The target was the cyclic-phosphate processing Receiver domain-containing protein.

Target sequence: MKIYLDDERATPDGWHRAYWPEEVISHLQNGYVTEVSLDHDLGDDVHGTGYDVILWIEEAVALNGFIPPKIHVHSANSSAVAKMLAGVEAIERLAYSGQAFLSENRTDS

Starting nanobody, numbered sequentially along its chain: QLQLVESGGGLVQAGGSMRLSCAASRNISGDLMGWHRQAPGKQRELVAKIYRRGTYYADSVKGRFTISRDNTKNTVYLQMNSLKVEDTAVYYCAAYDITTGPEYWGQGTQVTVSS

Folding the sequences together gives this model.
Amino acid sequence: MKIYLDDERATPDGWHRAYWPEEVISHLQNGYVTEVSLDHDLGDDVHGTGYDVILWIEEAVALNGFIPPKIHVHSANSSAVAKMLAGVEAIERLAYSGQAFLSENRTDS
Amino acid sequence: QLQLVESGGGLVQAGGSMRLSCAASRNISGDLMGWHRQAPGKQRELVAKIYRRGTYYADSVKGRFTISRDNTKNTVYLQMNSLKVEDTAVYYCAAYDITTGPEYWGQGTQVTVSS
């Protein structure tokens, strides 16, 4: 499943539309999400933003070994894009290098 | 660069409690922090980790140990309750800096649980 989180833009062909972060997170927890494309501004920041999805993924990877989907950011909010892309980089580091921090059966590559 | 200094280890009777502290040389609110332990003749194993508001525990300590963090003091704690002889080990504080990628380790503190 490929998920498009946005409150305004037309959903691309082959993507599932979500309006709020908790919808995306529910699908991620089911384990069949291969890609997400995230807007930041969803019309009510108190209800949540696309950044909440990135924060959830960071935590899940760091603590539970969650395998992250491919993550795209499609927001027009340039400061939000910068923080969201930094979060994507953190997720990638946690997924590749953070495994050694678990101190389980580490193998030299 | 990050320095980690553990304290609070020592001798304790089985069934007792002990709290370990790990003082960091900088703000750690954005870091993946954890406690590992190494018993004599065994490989180092993960005990607990904390990231932002979430925690993880190894099955062997779940329900007995609690990891926590005080970001105003740059300190991570491990509260150990209902201690067993098999909890005897050197306990290490560790950090993973997700911004730059390196791991940091403390020198360790000995915990000995007597029967």

Every structure and outcome here was predicted by computer, and none was measured in an assay.

## Round 1: Position 99

Predicted affinity after mutating the binder's Thr99 to Pro, in CDR3, was essentially unchanged. Threonine had made a backbone hydrogen bond to the target's Arg93, which proline only grazed, so that bond seemed dispensable. The starting design remained the template, the best so far and the basis for the next mutation.

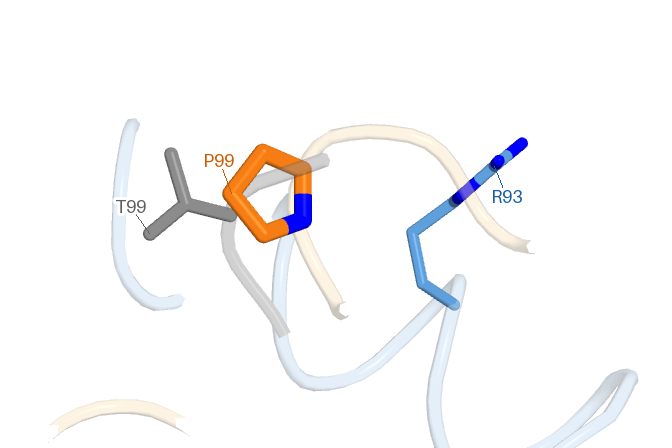
Thr99 to Pro, with the old side chain gray, the new one orange and the target's Arg93 blue. Only one of the repeated predictions is pictured each time, with dashes for its possible hydrogen bonds; some don't hold up in repeat predictions, and the text doesn't count them.

## Round 2: Position 32

The computed verdict on Leu32 to Ala, in CDR1, was greatly reduced binding. Leucine had rested against the target's Ala62 and Phe101, and the variant could not be placed reliably. Alanine was probably too short to fill that hydrophobic space.

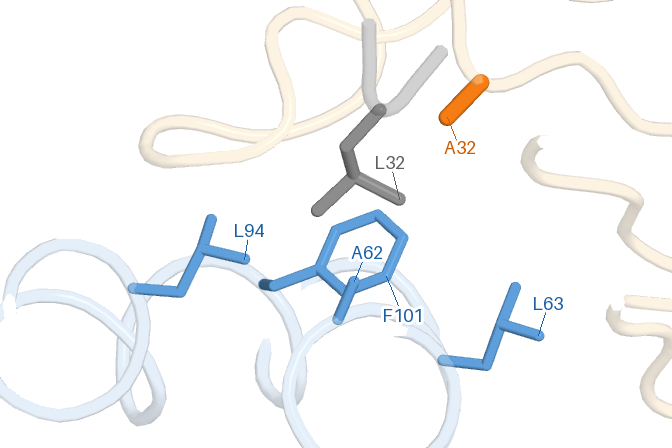
Leu32 to Ala, with target residues Ala62, Leu63, Leu94 and Phe101.

## Round 3: Positions 102 and 103

Pro102 to Glu with Glu103 to Asp, both in CDR3, made predicted binding stronger. Position 102 had no stable target contact before or after. Glu103 had touched the target's Phe101 and hydrogen-bonded to its backbone, whereas the shorter aspartate formed a salt bridge with the target's Arg106. That pairing may have helped, though neither mutation was tested alone. Both entered the template.

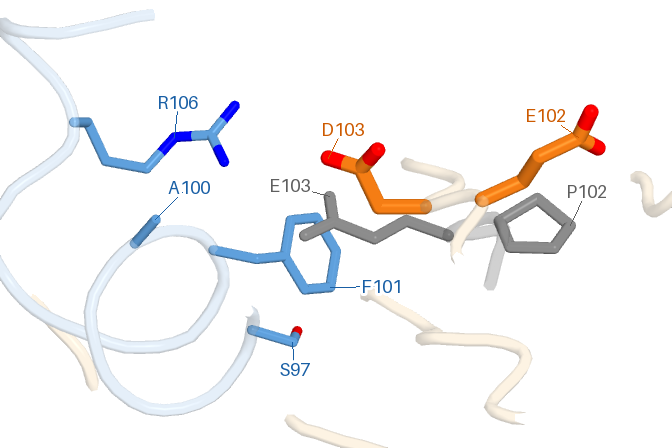
Glu103 to Asp and Pro102 to Glu, with the target's Phe101 and Arg106.

## Round 4: Positions 56 and 94

In the presence of Tyr56 to Lys in CDR2 and Ala94 to Met in CDR3, modelled binding appeared unaffected. Lysine still lay against the target's Leu63, and methionine against its Phe101, although the binder's Tyr96 lost touch with that ring. Both positions seemed to allow some variety, and neither mutation was kept.

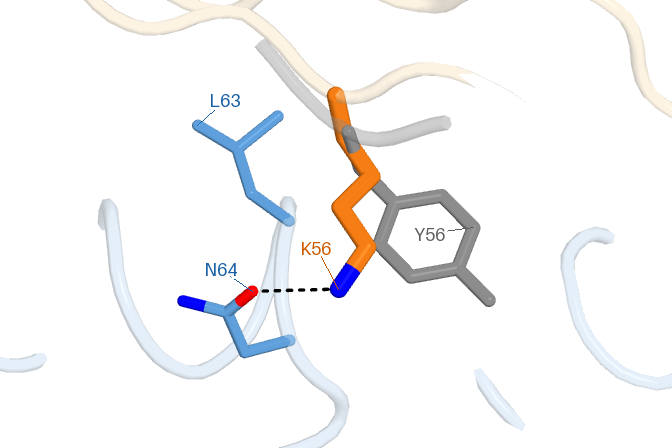
Tyr56 to Lys, with the target's Leu63 and Asn64.

## Round 5: Positions 55 and 56

With Thr55 to Phe and Tyr56 to Trp in CDR2, predicted affinity seemed about the same as the template's. Position 55 still only brushed the target's Leu63, and position 56 still leaned on it. The larger side chains found no new partners, and the template stood.

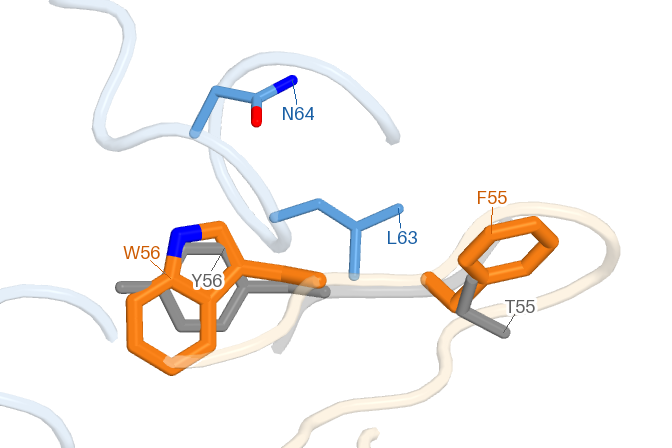
Tyr56 to Trp and Thr55 to Phe, with the target's Leu63 and Asn64.

## Round 6: Position 96

Predicted affinity after Tyr96 to Phe, in CDR3, improved. Removing the hydroxyl cost a hydrogen bond to the backbone of the target's Arg93, but the ring stayed against target residues Arg93, Leu94, Ser97 and Phe101 and also reached Gly98. Elsewhere, the binder's Leu32 regained contact with the target's Ala62. A plain aromatic ring apparently suited this partly hydrophobic site better, and Phe96 joined the template.

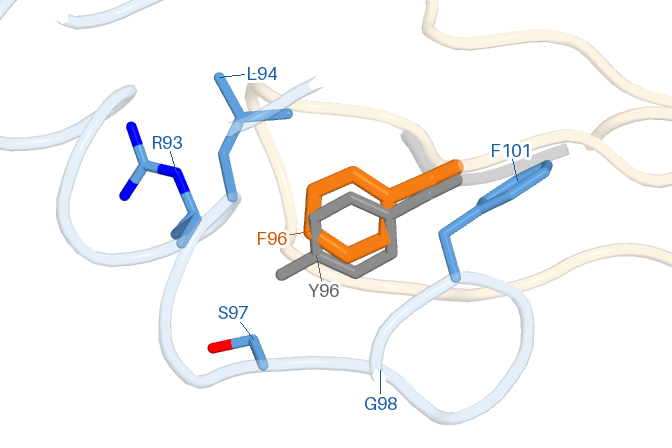
Tyr96 to Phe, with target residues Arg93, Leu94, Ser97, Gly98 and Phe101.

## Round 7: Position 96

For Phe96 to Leu, the computed verdict was reduced binding. Of the ring's target partners, leucine kept only Leu94. The binder's framework also let go: His36 lost a hydrogen bond to the backbone of the target's Ala100, and Leu46 parted from the target's Phe101. This suggested that hydrophobicity alone could not replace the ring's reach and flat shape.

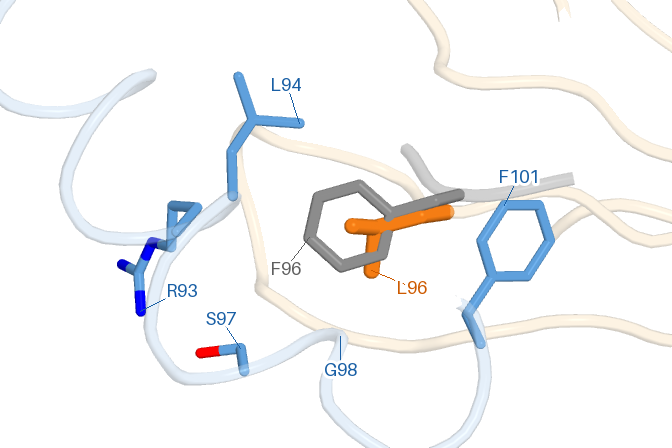
Phe96 to Leu, with the target's Arg93, Leu94 and Phe101.

## Round 8: Positions 32 and 98

Leu32 to Tyr in CDR1 and Ile98 to Tyr in CDR3 together made predicted binding much weaker. Tyr32 hydrogen-bonded to the backbone of the target's Ala62 but gave up its contact with Phe101. Tyr98 lay along the target's Ala90, Arg93 and Leu94, without isoleucine's backbone bond to Arg93. The binder's Leu46 and Lys49 also lost the target's Phe101, so the added bulk may have displaced that loop.

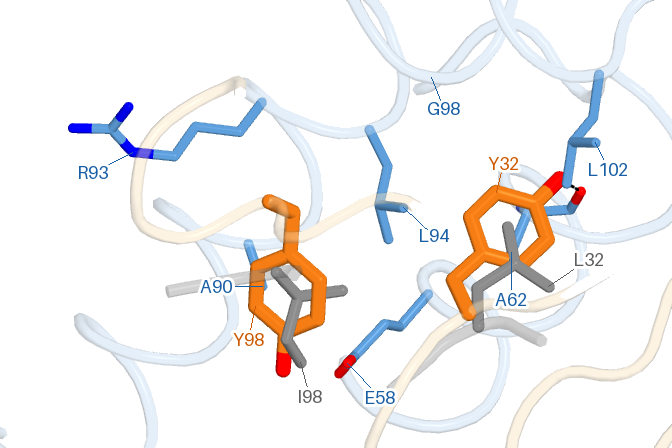
Leu32 to Tyr and Ile98 to Tyr, with the target's Ala62, Ala90, Arg93 and Leu94.

## Round 9: Positions 96 and 103

With Phe96 to Glu and Asp103 to Leu present, modelled binding appeared sharply diminished. Glutamate exchanged the ring's contacts for a hydrogen bond to the target's Ser97. In the template, Asp103 by now lay along the target's loop from Gly98 to Ala100, hydrogen-bonding to the backbone of Gln99 and Ala100. Leucine touched the target's Ala100 and Phe101, but its side chain could make no such bonds. Either loss could have mattered.

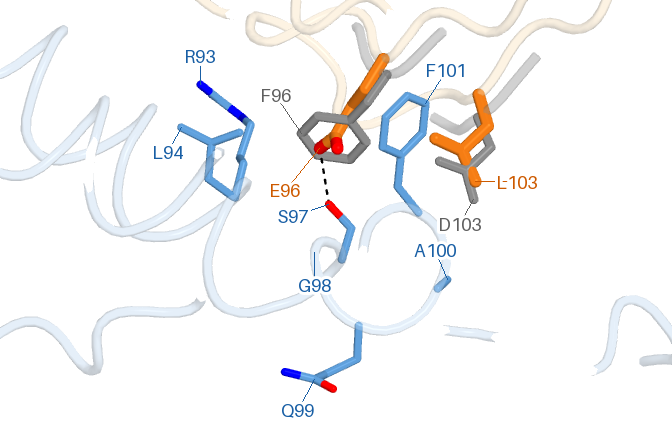
Phe96 to Glu and Asp103 to Leu, with the target's Ser97, Gln99, Ala100 and Phe101.

## Round 10: Position 54

The Gly54 to Tyr variant's predicted affinity seemed far lower than the template's. This CDR2 glycine had only skimmed the target's Glu59 and Leu63, yet with tyrosine no trustworthy complex emerged. Such light contacts did not explain the result; perhaps the loop needed glycine's flexibility or lacked room for a ring.

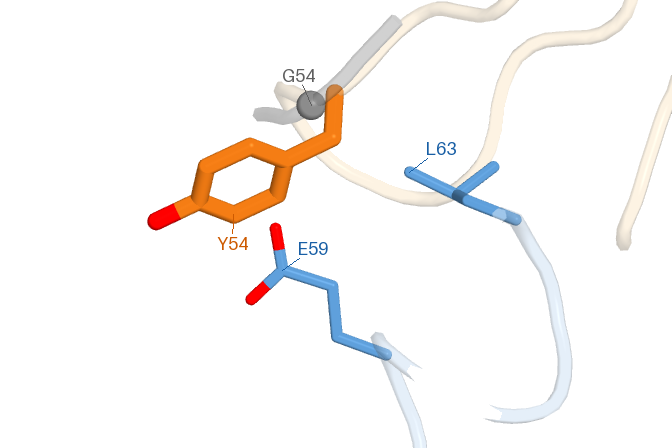
Gly54 to Tyr, with the target's Glu59 and Leu63.

## Round 11: Positions 49, 96 and 101

Expected affinity after Lys49 to Ile in CDR2, with Phe96 to Ile and Gly101 to Tyr in CDR3, fell steeply. Lys49 had hydrogen-bonded to the backbone of the target's Ala62, Phe96 had spanned the target's Leu94 and Phe101, and Gly101 had grazed its Arg93, Ser97 and Gly98. The variant had no dependable placement, and no single mutation could be blamed.

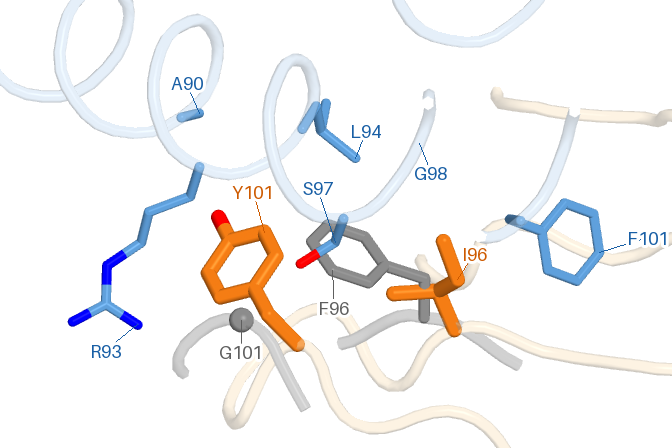
Phe96 to Ile and Gly101 to Tyr, with the target's Arg93, Leu94, Ser97 and Phe101.

## Round 12: Position 51

The modelled verdict on Tyr51 to Asn, in CDR2, was much reduced binding. Tyrosine had hydrogen-bonded to the target's Glu58 while covering target residues Glu59, Ala62, Leu63 and Leu94. With asparagine, the binder's position became uncertain. A small polar side chain presumably could not cover that helical surface.

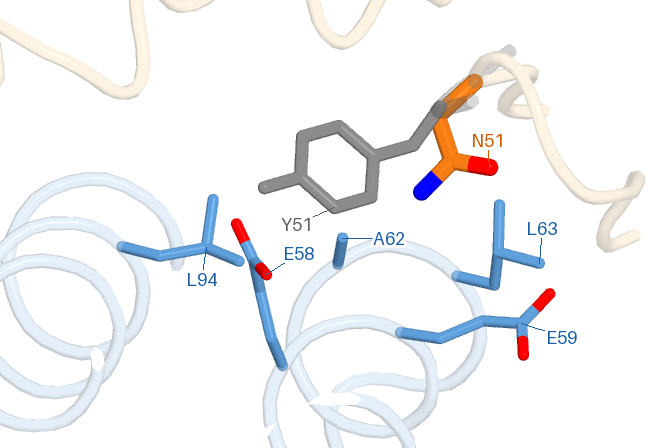
Tyr51 to Asn, with the target's Glu58, Ala62, Leu63 and Leu94.

## Round 13: Position 49

Lys49 to Phe made predicted binding far weaker. Phenylalanine retained contact with the target's Leu63 and Phe101 and reached its Arg106, but lost the hydrogen bond to the Ala62 backbone. The binder's Leu32 also separated from the target's Ala62 and Leu94. Lysine probably suited this site by pairing a nonpolar stem with a tip able to bond to a backbone carbonyl.

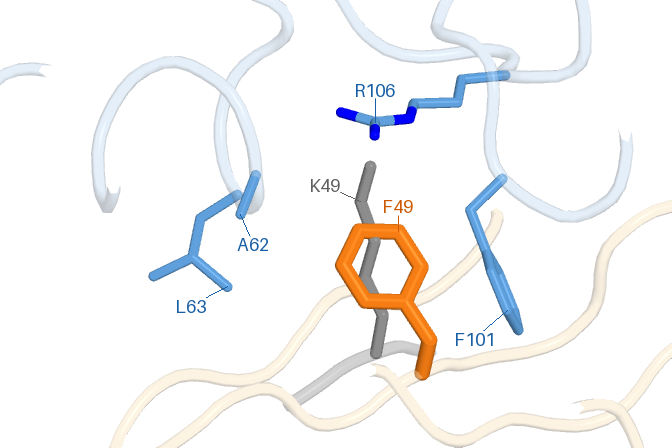
Lys49 to Phe, with the target's Ala62, Leu63, Phe101 and Arg106.

## Round 14: Position 96

In the presence of Phe96 to Asp, computed binding appeared greatly diminished. Aspartate hydrogen-bonded to the target's Ser97 and still touched its Phe101, but no longer met Arg93, Leu94 or Gly98. The binder's His36 and Leu46 lost the same contacts as in round 7. A short, charged group was likely costly to bury here.

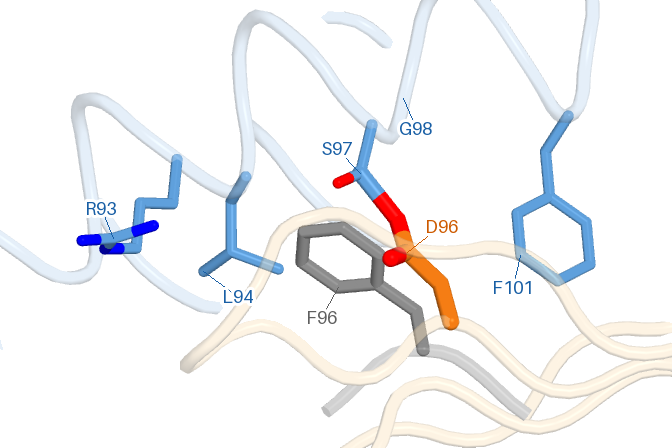
Phe96 to Asp, with the target's Leu94, Ser97 and Phe101.

## Round 15: Positions 32, 52 and 103

With Leu32 to Ile, Arg52 to Gly and Asp103 to Ala, predicted affinity seemed far below the template's. Isoleucine kept leucine's partners. However, glycine removed CDR2's salt bridge to the target's Glu58, and alanine lost hold of the target's loop from Gly98 to Ala100. The missing polar contacts were the likelier cause, although the mutations were not separated.

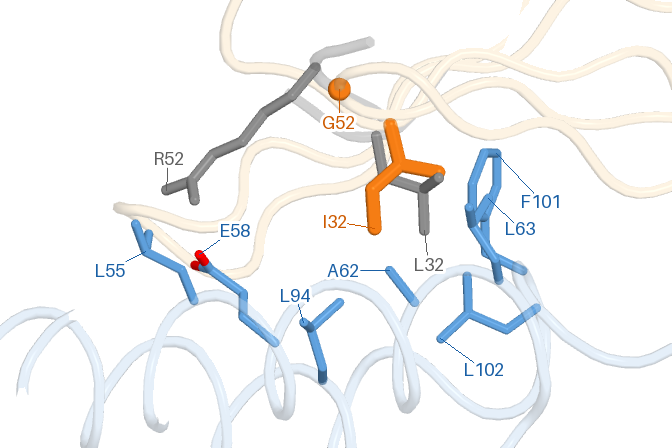
Leu32 to Ile and Arg52 to Gly, with the target's Glu58, Ala62, Leu94 and Phe101.

## Round 16: Positions 52, 98 and 101

Predicted affinity after Arg52 to Lys, Ile98 to Val and Gly101 to Ala improved. Lysine preserved the salt bridge to the target's Glu58. Valine kept the backbone bond to the target's Arg93 and the contact with Leu94, and added the target's Ala90. Alanine settled against that same arginine, to which the binder's Thr99 regained a backbone bond. These conservative changes may have refined the fit, and all three entered the template with the credit shared.

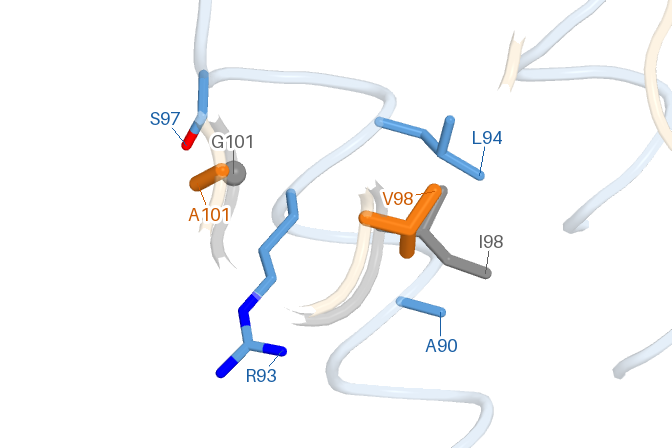
Ile98 to Val and Gly101 to Ala, with the target's Ala90, Arg93, Leu94 and Ser97.

## Round 17: Positions 96 and 99

The computed verdict on Phe96 to Leu with Thr99 to Pro was greatly reduced binding. Leucine touched only the target's Phe101, while proline retained a backbone bond to the target's Arg93. Rounds 1 and 7 pointed to the lost ring as the main cause, though proline may have added to it in this template.

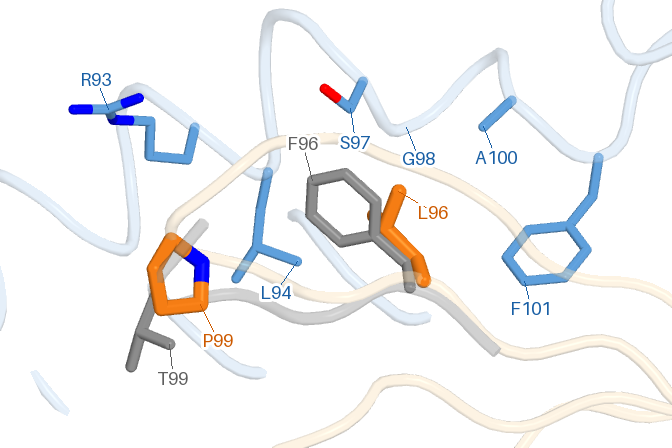
Phe96 to Leu and Thr99 to Pro, with the target's Arg93, Leu94 and Phe101.

## What the target wanted

The best design came from round 16 and was predicted to bind far better than the start, with a confidently modelled interface. It carried Arg52 to Lys, Tyr96 to Phe, Ile98 to Val, Gly101 to Ala, Pro102 to Glu and Glu103 to Asp.

Final sequence: QLQLVESGGGLVQAGGSMRLSCAASRNISGDLMGWHRQAPGKQRELVAKIYKRGTYYADSVKGRFTISRDNTKNTVYLQMNSLKVEDTAVYYCAAFDVTTAEDYWGQGTQVTVSS

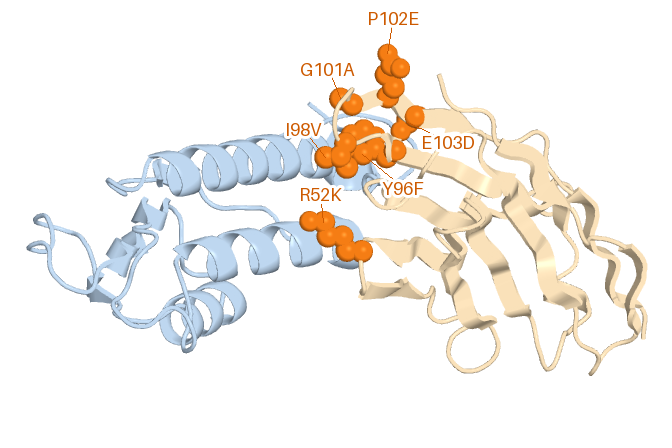
The whole final complex, with the target pale blue, the binder pale orange and side chains that differ from the start as orange spheres.

The predictions favored a binder that enclosed the target's Leu94 and Phe101 with well-fitted hydrophobic side chains, especially phenylalanine at position 96 and leucine at 32. Along the target's helix from Glu58 to Leu63, they favored lysine at binder position 49, tyrosine at 51 and glycine at 54. Less certainly, because the mutations came in groups, they favored a positive charge at 52, compact nonpolar residues at 98 and 101, and aspartate at 103 to bond with the target's loop backbone.

Binder positions 55, 56, 94 and 99 tolerated substitutions without predicted gain. The changes to avoid were an aliphatic or acidic residue at 96, much smaller side chains at 32 or 51, and aromatic rings at 49 or 54.